# Fitting a nanobody to the helical face of a colicin D immunity domain

An isoleucine lies among the lysines, leucines and acidic residues of a helical surface on the target, a colicin D immunity protein domain-containing protein from Denitrovibrio. The starting nanobody reaches this nonpolar side chain with two of its binding loops, CDR2 and CDR3.

Target sequence: MDVFDKMLKEAIRAARDEDLPDSVLEQIKYIYDNKTKFTDISLIDELVERLEDYEPFADVGCGNESYSTADVKRAVENILSR

Starting nanobody: QVQLVESGGGSVQAGGSLRLSCAASGNILSFKQMGWFRQAPGKEREGVAALLLHLEITYYADSVKGRFTVSLDNAKNTVYLQMNSLKPEDTALYYCAASGALDVWLPLKESSYDYWGQGTQVTVSA

Predicted structure:
Amino acid sequence: MDVFDKMLKEAIRAARDEDLPDSVLEQIKYIYDNKTKFTDISLIDELVERLEDYEPFADVGCGNESYSTADVKRAVENILSR
Amino acid sequence: QVQLVESGGGSVQAGGSLRLSCAASGNILSFKQMGWFRQAPGKEREGVAALLLHLEITYYADSVKGRFTVSLDNAKNTVYLQMNSLKPEDTALYYCAASGALDVWLPLKESSYDYWGQGTQVTVSA
């Protein structure tokens, strides 16, 4: 399973189970469908990490390793802006 | 040209099990998703199960959750539908279908699939 397959799989899981917004899933699907355009794999790896530990209500006060919706959105924006 | 051929249909009594097979004539992993559909007499064809092949994600209609399981045997180039705890309501002509594109939002929608088998009959008697 390559990193883009893992990215989309985790995004689907996050949308189904953790309330990841459909708009974010659409952006991730776009990245998946256009993977030859997105050659900076380190940015894809970062998005995967955030999706794996995604909690929509992640709180900055706990010092845990969870990522919020905003953290996932920033990782997506970093991929799309390049 | 890829062809899909279903097999494994037949008659069983309620509570029984059947395994349907969908064999592809070409490389099944050239597709992105596979689906199982069924059509009972006088009813519209409905999605039963789907498999996003490379992602290994499954979807099921609510009416079959916990009773049916879709799986891939890549070595045999075949997708299976294991049907357990069969009910008379499961009586239908069962089709496999395939798509070269992923539909992550509506994987059980008939319009998401381009390639279709001819169907195999499943009859469940009370």

Residues are numbered sequentially along each chain, not by an antibody scheme. Every structure and every effect on binding described here is a computational prediction, not a measurement.

In the nanobody's CDR2, Leu55 rests against target Asp5 and Leu8 and forms a backbone hydrogen bond with target Lys9. Ile57 covers target Lys9 and Ile12, the isoleucine just mentioned, and Tyr59 lies against target Arg16. In CDR3, Leu102 meets target Tyr32, Val104 contacts target Ile12 and Lys29, and Trp105 spreads over target Leu25, Glu26 and Lys29.

Each round makes two mutations in the reference, the best nanobody so far, and compares the result with it. An outcome therefore belongs to the pair.

## The main contacts of CDR2 and CDR3

Round 1 combines p.Glu56Lys and p.Ile57Pro in CDR2, and predicted affinity is far lower. In the reference, Glu56 grazes target Lys9 while Ile57 covers target Lys9 and Ile12. The variant cannot be placed reliably on the target, so any explanation is an inference. The new lysine may repel target Lys9, and proline may bend the loop out of shape.

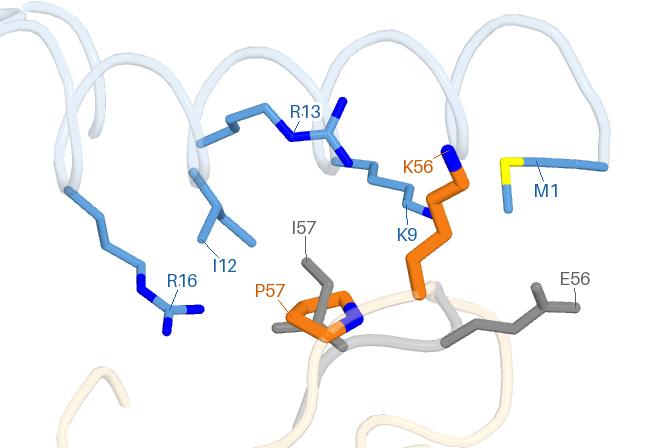
Mutations p.Glu56Lys and p.Ile57Pro are overlaid on the reference pose near target Lys9, Ile12 and Arg16, with old side chains gray, new ones orange and target residues blue. Here and below, any dashes link polar atoms that lie close in one sampled model; the text counts only contacts that most of the models share.

Round 2 makes p.Leu102Arg and p.Trp105Tyr in CDR3, giving much lower predicted affinity. No dependable binding arrangement emerges. Arginine brings a charge to where leucine meets target Tyr32, and tyrosine offers a smaller ring than tryptophan to target Leu25, Glu26 and Lys29. Either change could reduce the nonpolar surface buried by this loop.

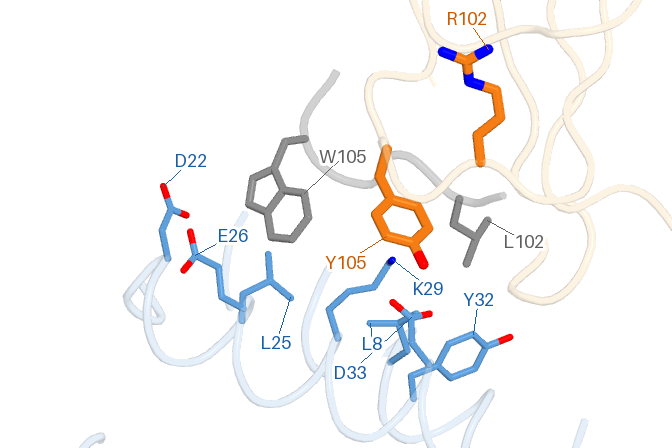
Mutations p.Leu102Arg and p.Trp105Tyr are overlaid on the reference pose beside target Leu25, Glu26, Lys29 and Tyr32.

With p.Val104Tyr and p.Trp105Leu in round 3, predicted affinity is again far lower. The pair puts a large ring where compact valine meets target Ile12 and Lys29, and removes the broad ring over target Leu25 and Glu26. The modelled complex is too uncertain to read, but it seems that bulk cannot simply be traded between these neighbors.

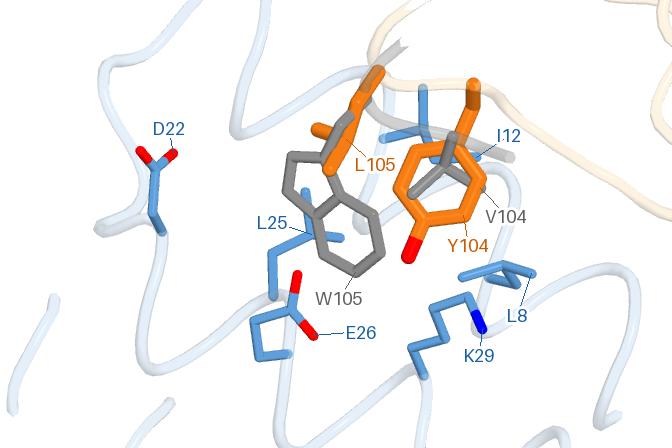
Mutations p.Val104Tyr and p.Trp105Leu appear with target Ile12, Leu25, Glu26 and Lys29.

Round 4 introduces p.Leu55Tyr and p.Tyr59Lys in CDR2, and predicted affinity drops steeply. The new contacts cannot be assigned with confidence. Tyrosine may fit poorly in leucine's place against target Asp5 and Leu8. Lysine, meanwhile, replaces a ring that can lie along target Arg16 with a charge that could repel it.

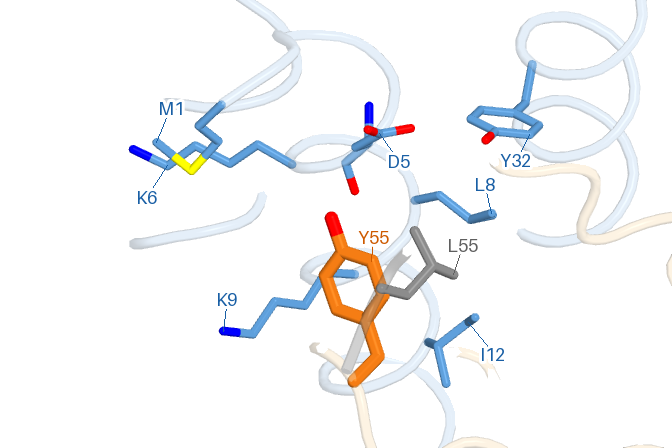
Mutation p.Leu55Tyr is shown among target Asp5, Leu8, Lys9 and Tyr32.

## The fringe of the interface

Round 5 pairs p.Leu52Ser with p.Thr58Ser in CDR2, and predicted affinity is lower. Leu52 only brushes target Ile12, and serine makes no lasting contact there. Position 58 keeps its faint touch on target Arg16. Over in CDR3, Leu102 loses its contact with target Tyr32, which suggests that peripheral residues can help position another loop.

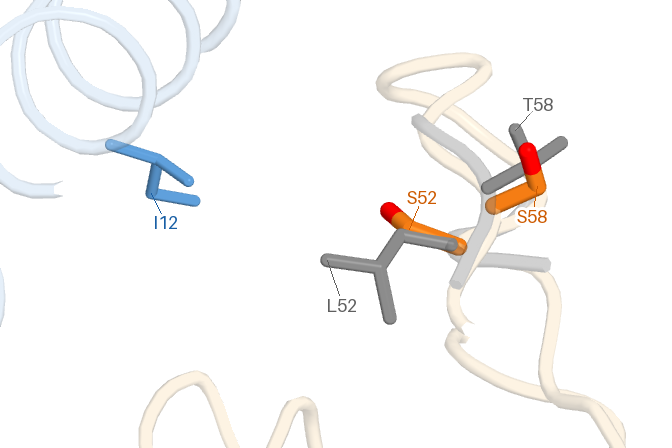
Mutations p.Leu52Ser and p.Thr58Ser are shown with target Ile12.

In round 6, p.Lys32Arg in CDR1 and p.Leu52Thr in CDR2 lower predicted affinity. Several contacts are nevertheless gained. The nanobody's Arg32 hydrogen-bonds to target Tyr32, which lysine only grazes, Thr58 forms a backbone hydrogen bond with target Arg16, and Val104 reaches target Leu25.

As in round 5, however, position 52 leaves target Ile12 and Leu102 leaves target Tyr32. The repeated pattern hints that Leu52 supports the loops in a way that small polar residues do not. Added hydrogen bonds need not make a better design.

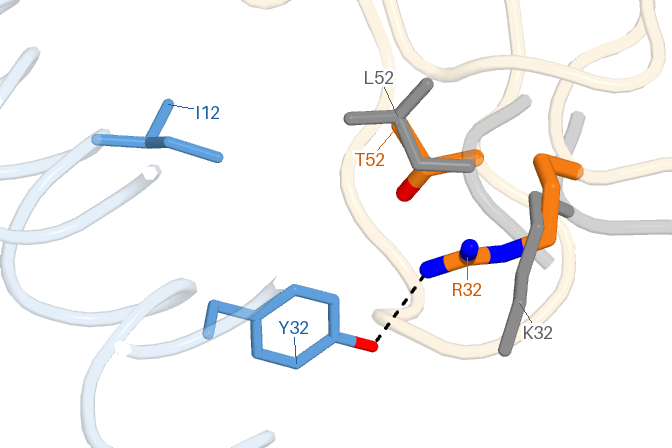
Mutations p.Lys32Arg and p.Leu52Thr appear beside target Ile12 and Tyr32.

## The surface around target Leu8, Ile12 and Tyr32

Round 7 tests p.Leu55Lys with p.Leu102Tyr, and predicted affinity comes out far lower. The original leucines contact target Asp5 and Leu8 from CDR2 and target Tyr32 from CDR3. On paper, lysine could pair with the aspartate and tyrosine could stack on the ring, yet the variant finds no convincing placement. One possible cost is burying a charge beside target Leu8.

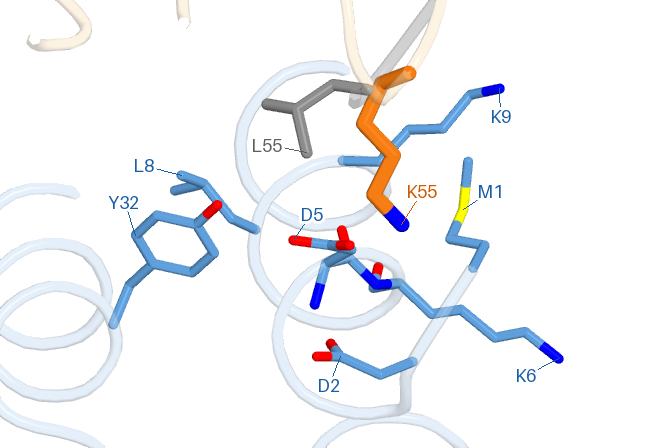
Mutation p.Leu55Lys is overlaid on the reference pose near target Asp5, Leu8, Lys9 and Tyr32.

Round 8 brings p.Tyr59Gly and p.Val104Phe, with lower predicted affinity. Phe104 keeps valine's contacts with target Ile12 and Lys29 and adds target Leu8 and Leu25. Glycine, having no side chain, gives up target Arg16. That loss may outweigh the wider nonpolar contact, or the phenyl ring may itself be an awkward fit.

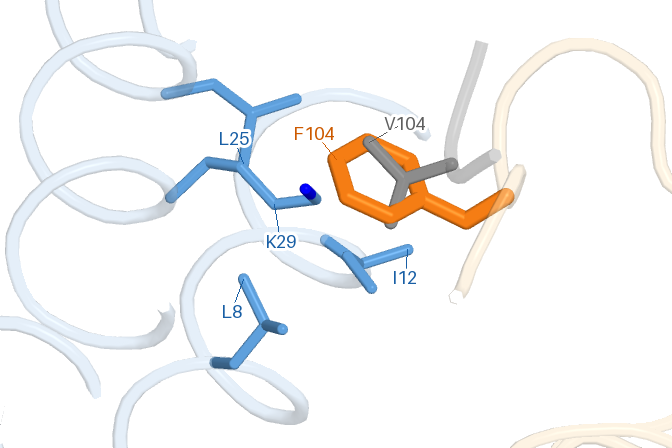
Mutation p.Val104Phe is shown among target Leu8, Ile12, Leu25 and Lys29.

For p.Leu102Tyr and p.Val104Asp in round 9, predicted affinity is much lower. The structure is too uncertain to show whether Tyr102 still meets target Tyr32. Aspartate might seem a partner for target Lys29, but valine also lies against target Ile12, and stripping water from a charged group beside a hydrocarbon is usually costly.

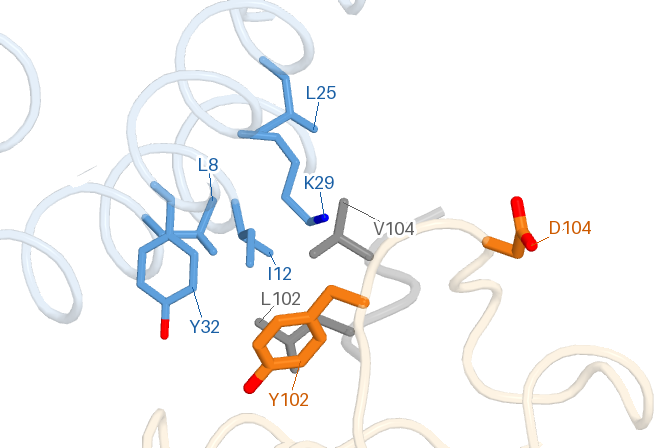
Mutations p.Leu102Tyr and p.Val104Asp are overlaid on the reference pose near target Ile12, Lys29 and Tyr32.

## The edges at target Met1 and Arg16

Round 10 applies p.Glu56Tyr and p.Tyr59Phe in CDR2, and predicted affinity is lower. Position 56 trades a light touch on target Lys9 for one on target Met1, while Phe59 still lies against target Arg16. Thr58 gains a backbone hydrogen bond with that arginine, but Val104 loses target Lys29. The missing hydroxyl or the change in CDR3 may matter, though the contacts give no clear cause.

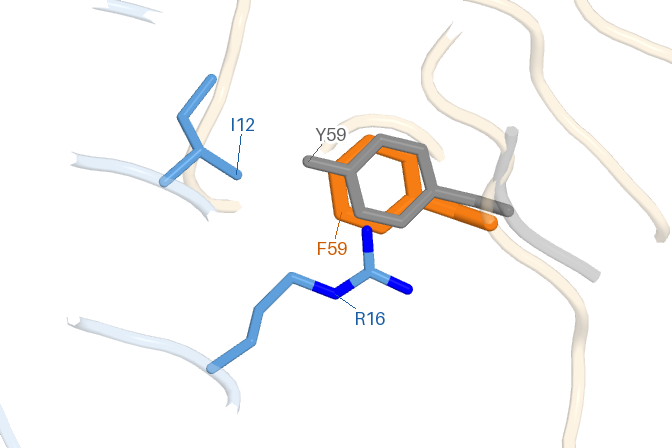
Mutation p.Tyr59Phe appears with target Ile12 and Arg16.

## The nonpolar patch and the loops around it

In round 11, p.Leu102Gln and p.Val104Trp in CDR3 leave predicted affinity far lower. The nanobody has no well-defined position on the target. Glutamine is a more polar neighbor for target Tyr32 than leucine is, and tryptophan may overfill valine's space by target Ile12 and Lys29.

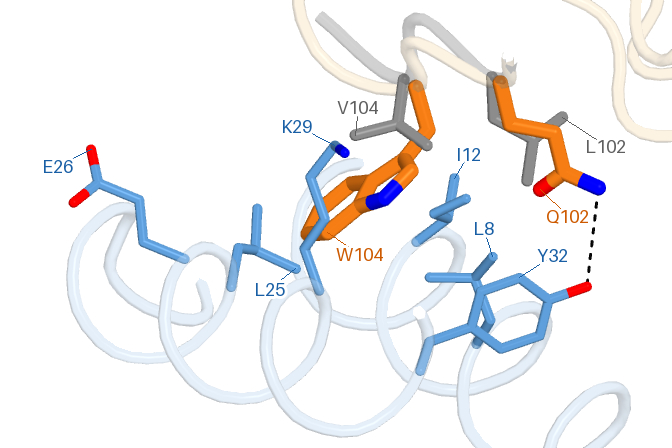
Mutations p.Leu102Gln and p.Val104Trp are shown with target Ile12, Leu25, Lys29 and Tyr32.

Round 12 joins p.Leu55Ser to p.Ile57Asp, and predicted affinity falls sharply. The CDR2 side chains covering target Leu8 and Ile12 both become polar, and no trustworthy complex results. Any attraction between Asp57 and target Lys9 appears too weak to compensate.

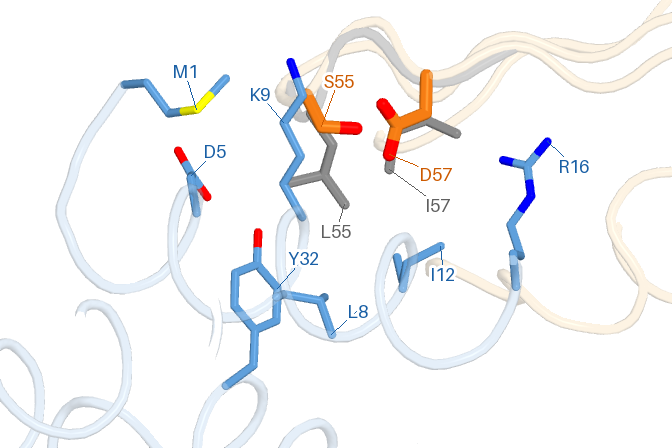
Mutations p.Leu55Ser and p.Ile57Asp are overlaid on the reference pose by target Asp5, Leu8, Lys9 and Ile12.

The mutations of round 13, p.Leu55Lys and p.Val104His, also give far lower predicted affinity. Each loop loses an aliphatic side chain, one against target Leu8 and the other against target Ile12. The new geometry is unresolved, but a charged amine and a polar ring are plausibly poor partners for these hydrocarbons.

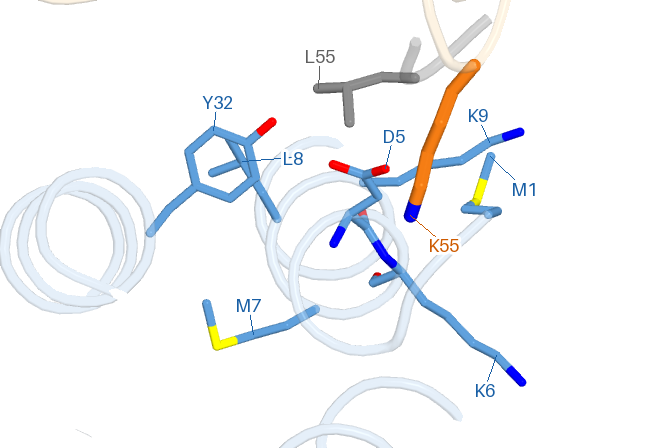
Mutation p.Leu55Lys is overlaid on the reference pose alongside target Asp5, Leu8 and Lys9.

Round 14 makes p.Leu53Ile in CDR2 and p.Val104Ile in CDR3, and predicted affinity is higher. Ile104 retains target Ile12 and Lys29 and, being one carbon larger, also reaches target Leu25. It may fill the space better without the bulk of an aromatic ring. Position 53 has no persistent target contact before or after, although it could contribute through loop shape. Both mutations are carried forward in the new reference.

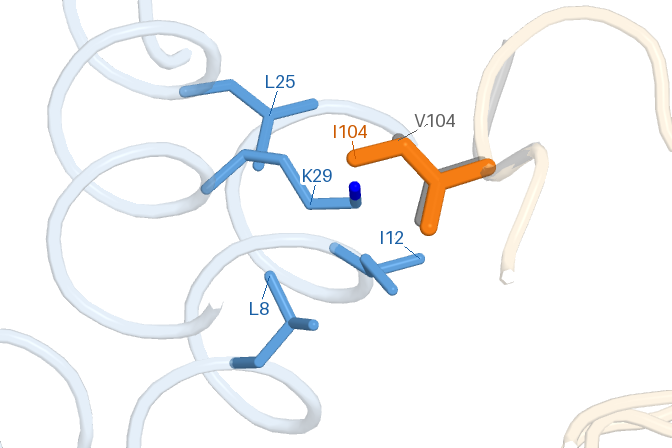
Mutation p.Val104Ile is shown among target Leu8, Ile12, Leu25 and Lys29.

Round 15 adds p.Leu55Ile and p.Ile104Thr, and predicted affinity is far lower than for this reference. Modest as the changes look, the variant has no reliable binding mode. Isoleucine moves the branch point of the side chain facing target Asp5 and Leu8. Threonine brings a hydroxyl to the position contacting target Ile12, Leu25 and Lys29. Shape, polarity or both could be responsible.

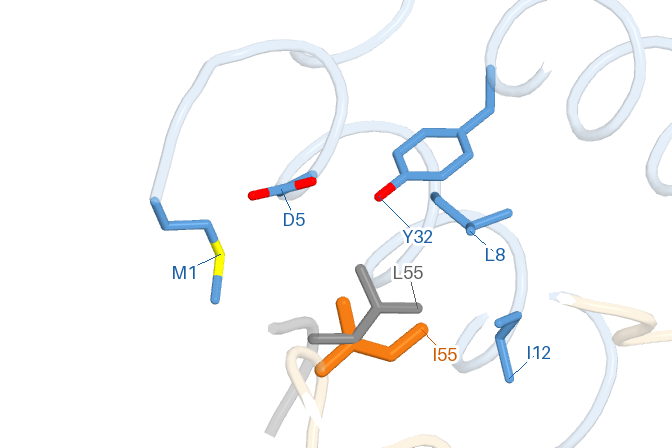
Mutation p.Leu55Ile appears with target Asp5, Leu8, Ile12 and Tyr32.

With p.His54Asn and p.Ile104Pro in round 16, predicted affinity is essentially unchanged, and the reference stays. In CDR2, Asn54 skims target Met1 and Asp5 as histidine does. Pro104 keeps target Ile12 but gives up target Leu25 and Lys29, so contacts alone do not explain the tie. Proline might compensate by stiffening the loop, or asparagine might help indirectly. Reaching target Leu25 from position 104 is apparently not essential.

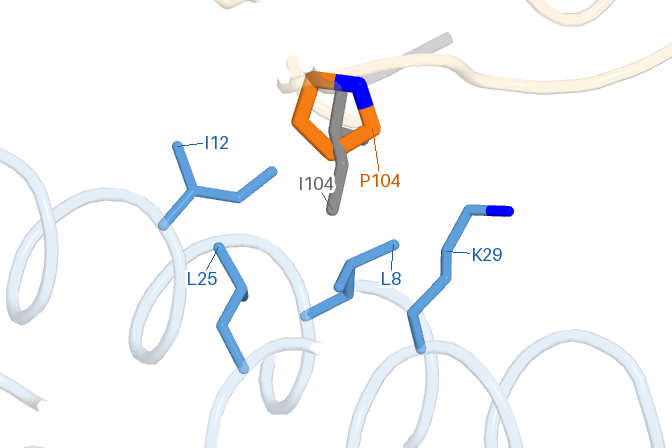
Mutation p.Ile104Pro is shown with target Leu8, Ile12, Leu25 and Lys29.

Round 17 combines p.Lys32Ser in CDR1 with p.Ile57Thr in CDR2, and predicted affinity is higher. The nanobody's position 32 has no stable target contact in either design. Thr57 only grazes target Lys9, Ile12 and Arg16, whereas isoleucine sits firmly against the first two. Glu56 now settles against target Met1, and Leu55 loses its backbone hydrogen bond with target Lys9.

These mixed changes do not clearly explain the gain. CDR2 may seat itself a little differently, or removing the lysine may help indirectly. Both mutations enter the reference.

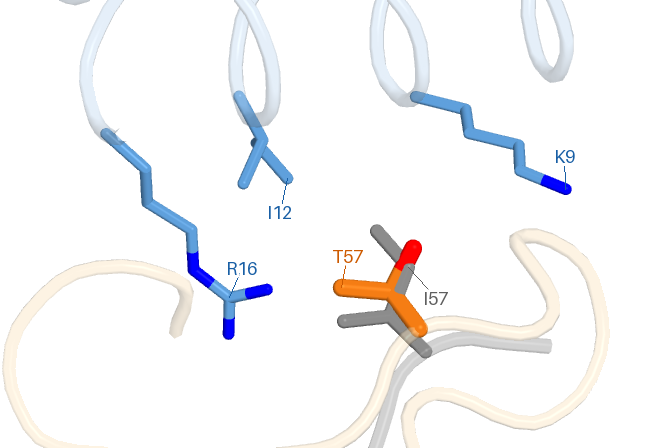
Mutation p.Ile57Thr appears beside target Lys9, Ile12 and Arg16.

## The whole interface

The best design is that of round 17. It carries p.Lys32Ser, p.Leu53Ile, p.Ile57Thr and p.Val104Ile and has higher predicted affinity than the starting nanobody. Its interface is modelled with moderate confidence.

Final nanobody: QVQLVESGGGSVQAGGSLRLSCAASGNILSFSQMGWFRQAPGKEREGVAALLIHLETTYYADSVKGRFTVSLDNAKNTVYLQMNSLKPEDTALYYCAASGALDIWLPLKESSYDYWGQGTQVTVSA

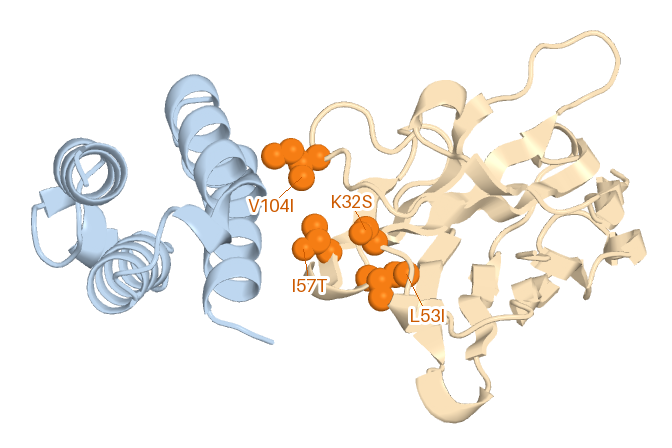
The final complex shows the target in pale blue and the nanobody in pale orange, with side chains that differ from the start as orange spheres.

The predictions favor a compact, nonpolar side chain at nanobody position 104, where the final isoleucine contacts target Leu8, Ile12, Leu25 and Lys29. Valine and proline are also accommodated, while every pair placing an aromatic, polar or charged residue there lowers predicted affinity.

They also favor keeping Leu55, now against target Asp5, Leu8 and Tyr32, along with the broad ring of Trp105 over target Asp22, Leu25 and Glu26. Target Arg16 is met by the ring of Tyr59 and a backbone hydrogen bond with Thr58, and Glu56 contacts target Met1. Leu52 and Leu102 are not among the final main contacts, but no pair replacing either fares well. Position 57 accepts isoleucine or the smaller, neutral threonine, whereas pairs containing proline or aspartate there do poorly.

Because the mutations come in pairs, these preferences remain inferences. Overall, the predictions favor closely fitted aliphatic side chains on the target's nonpolar patch, with aromatic rings at its flanks. They disfavor crowding that patch or putting charges on it, even when an opposite charge lies nearby.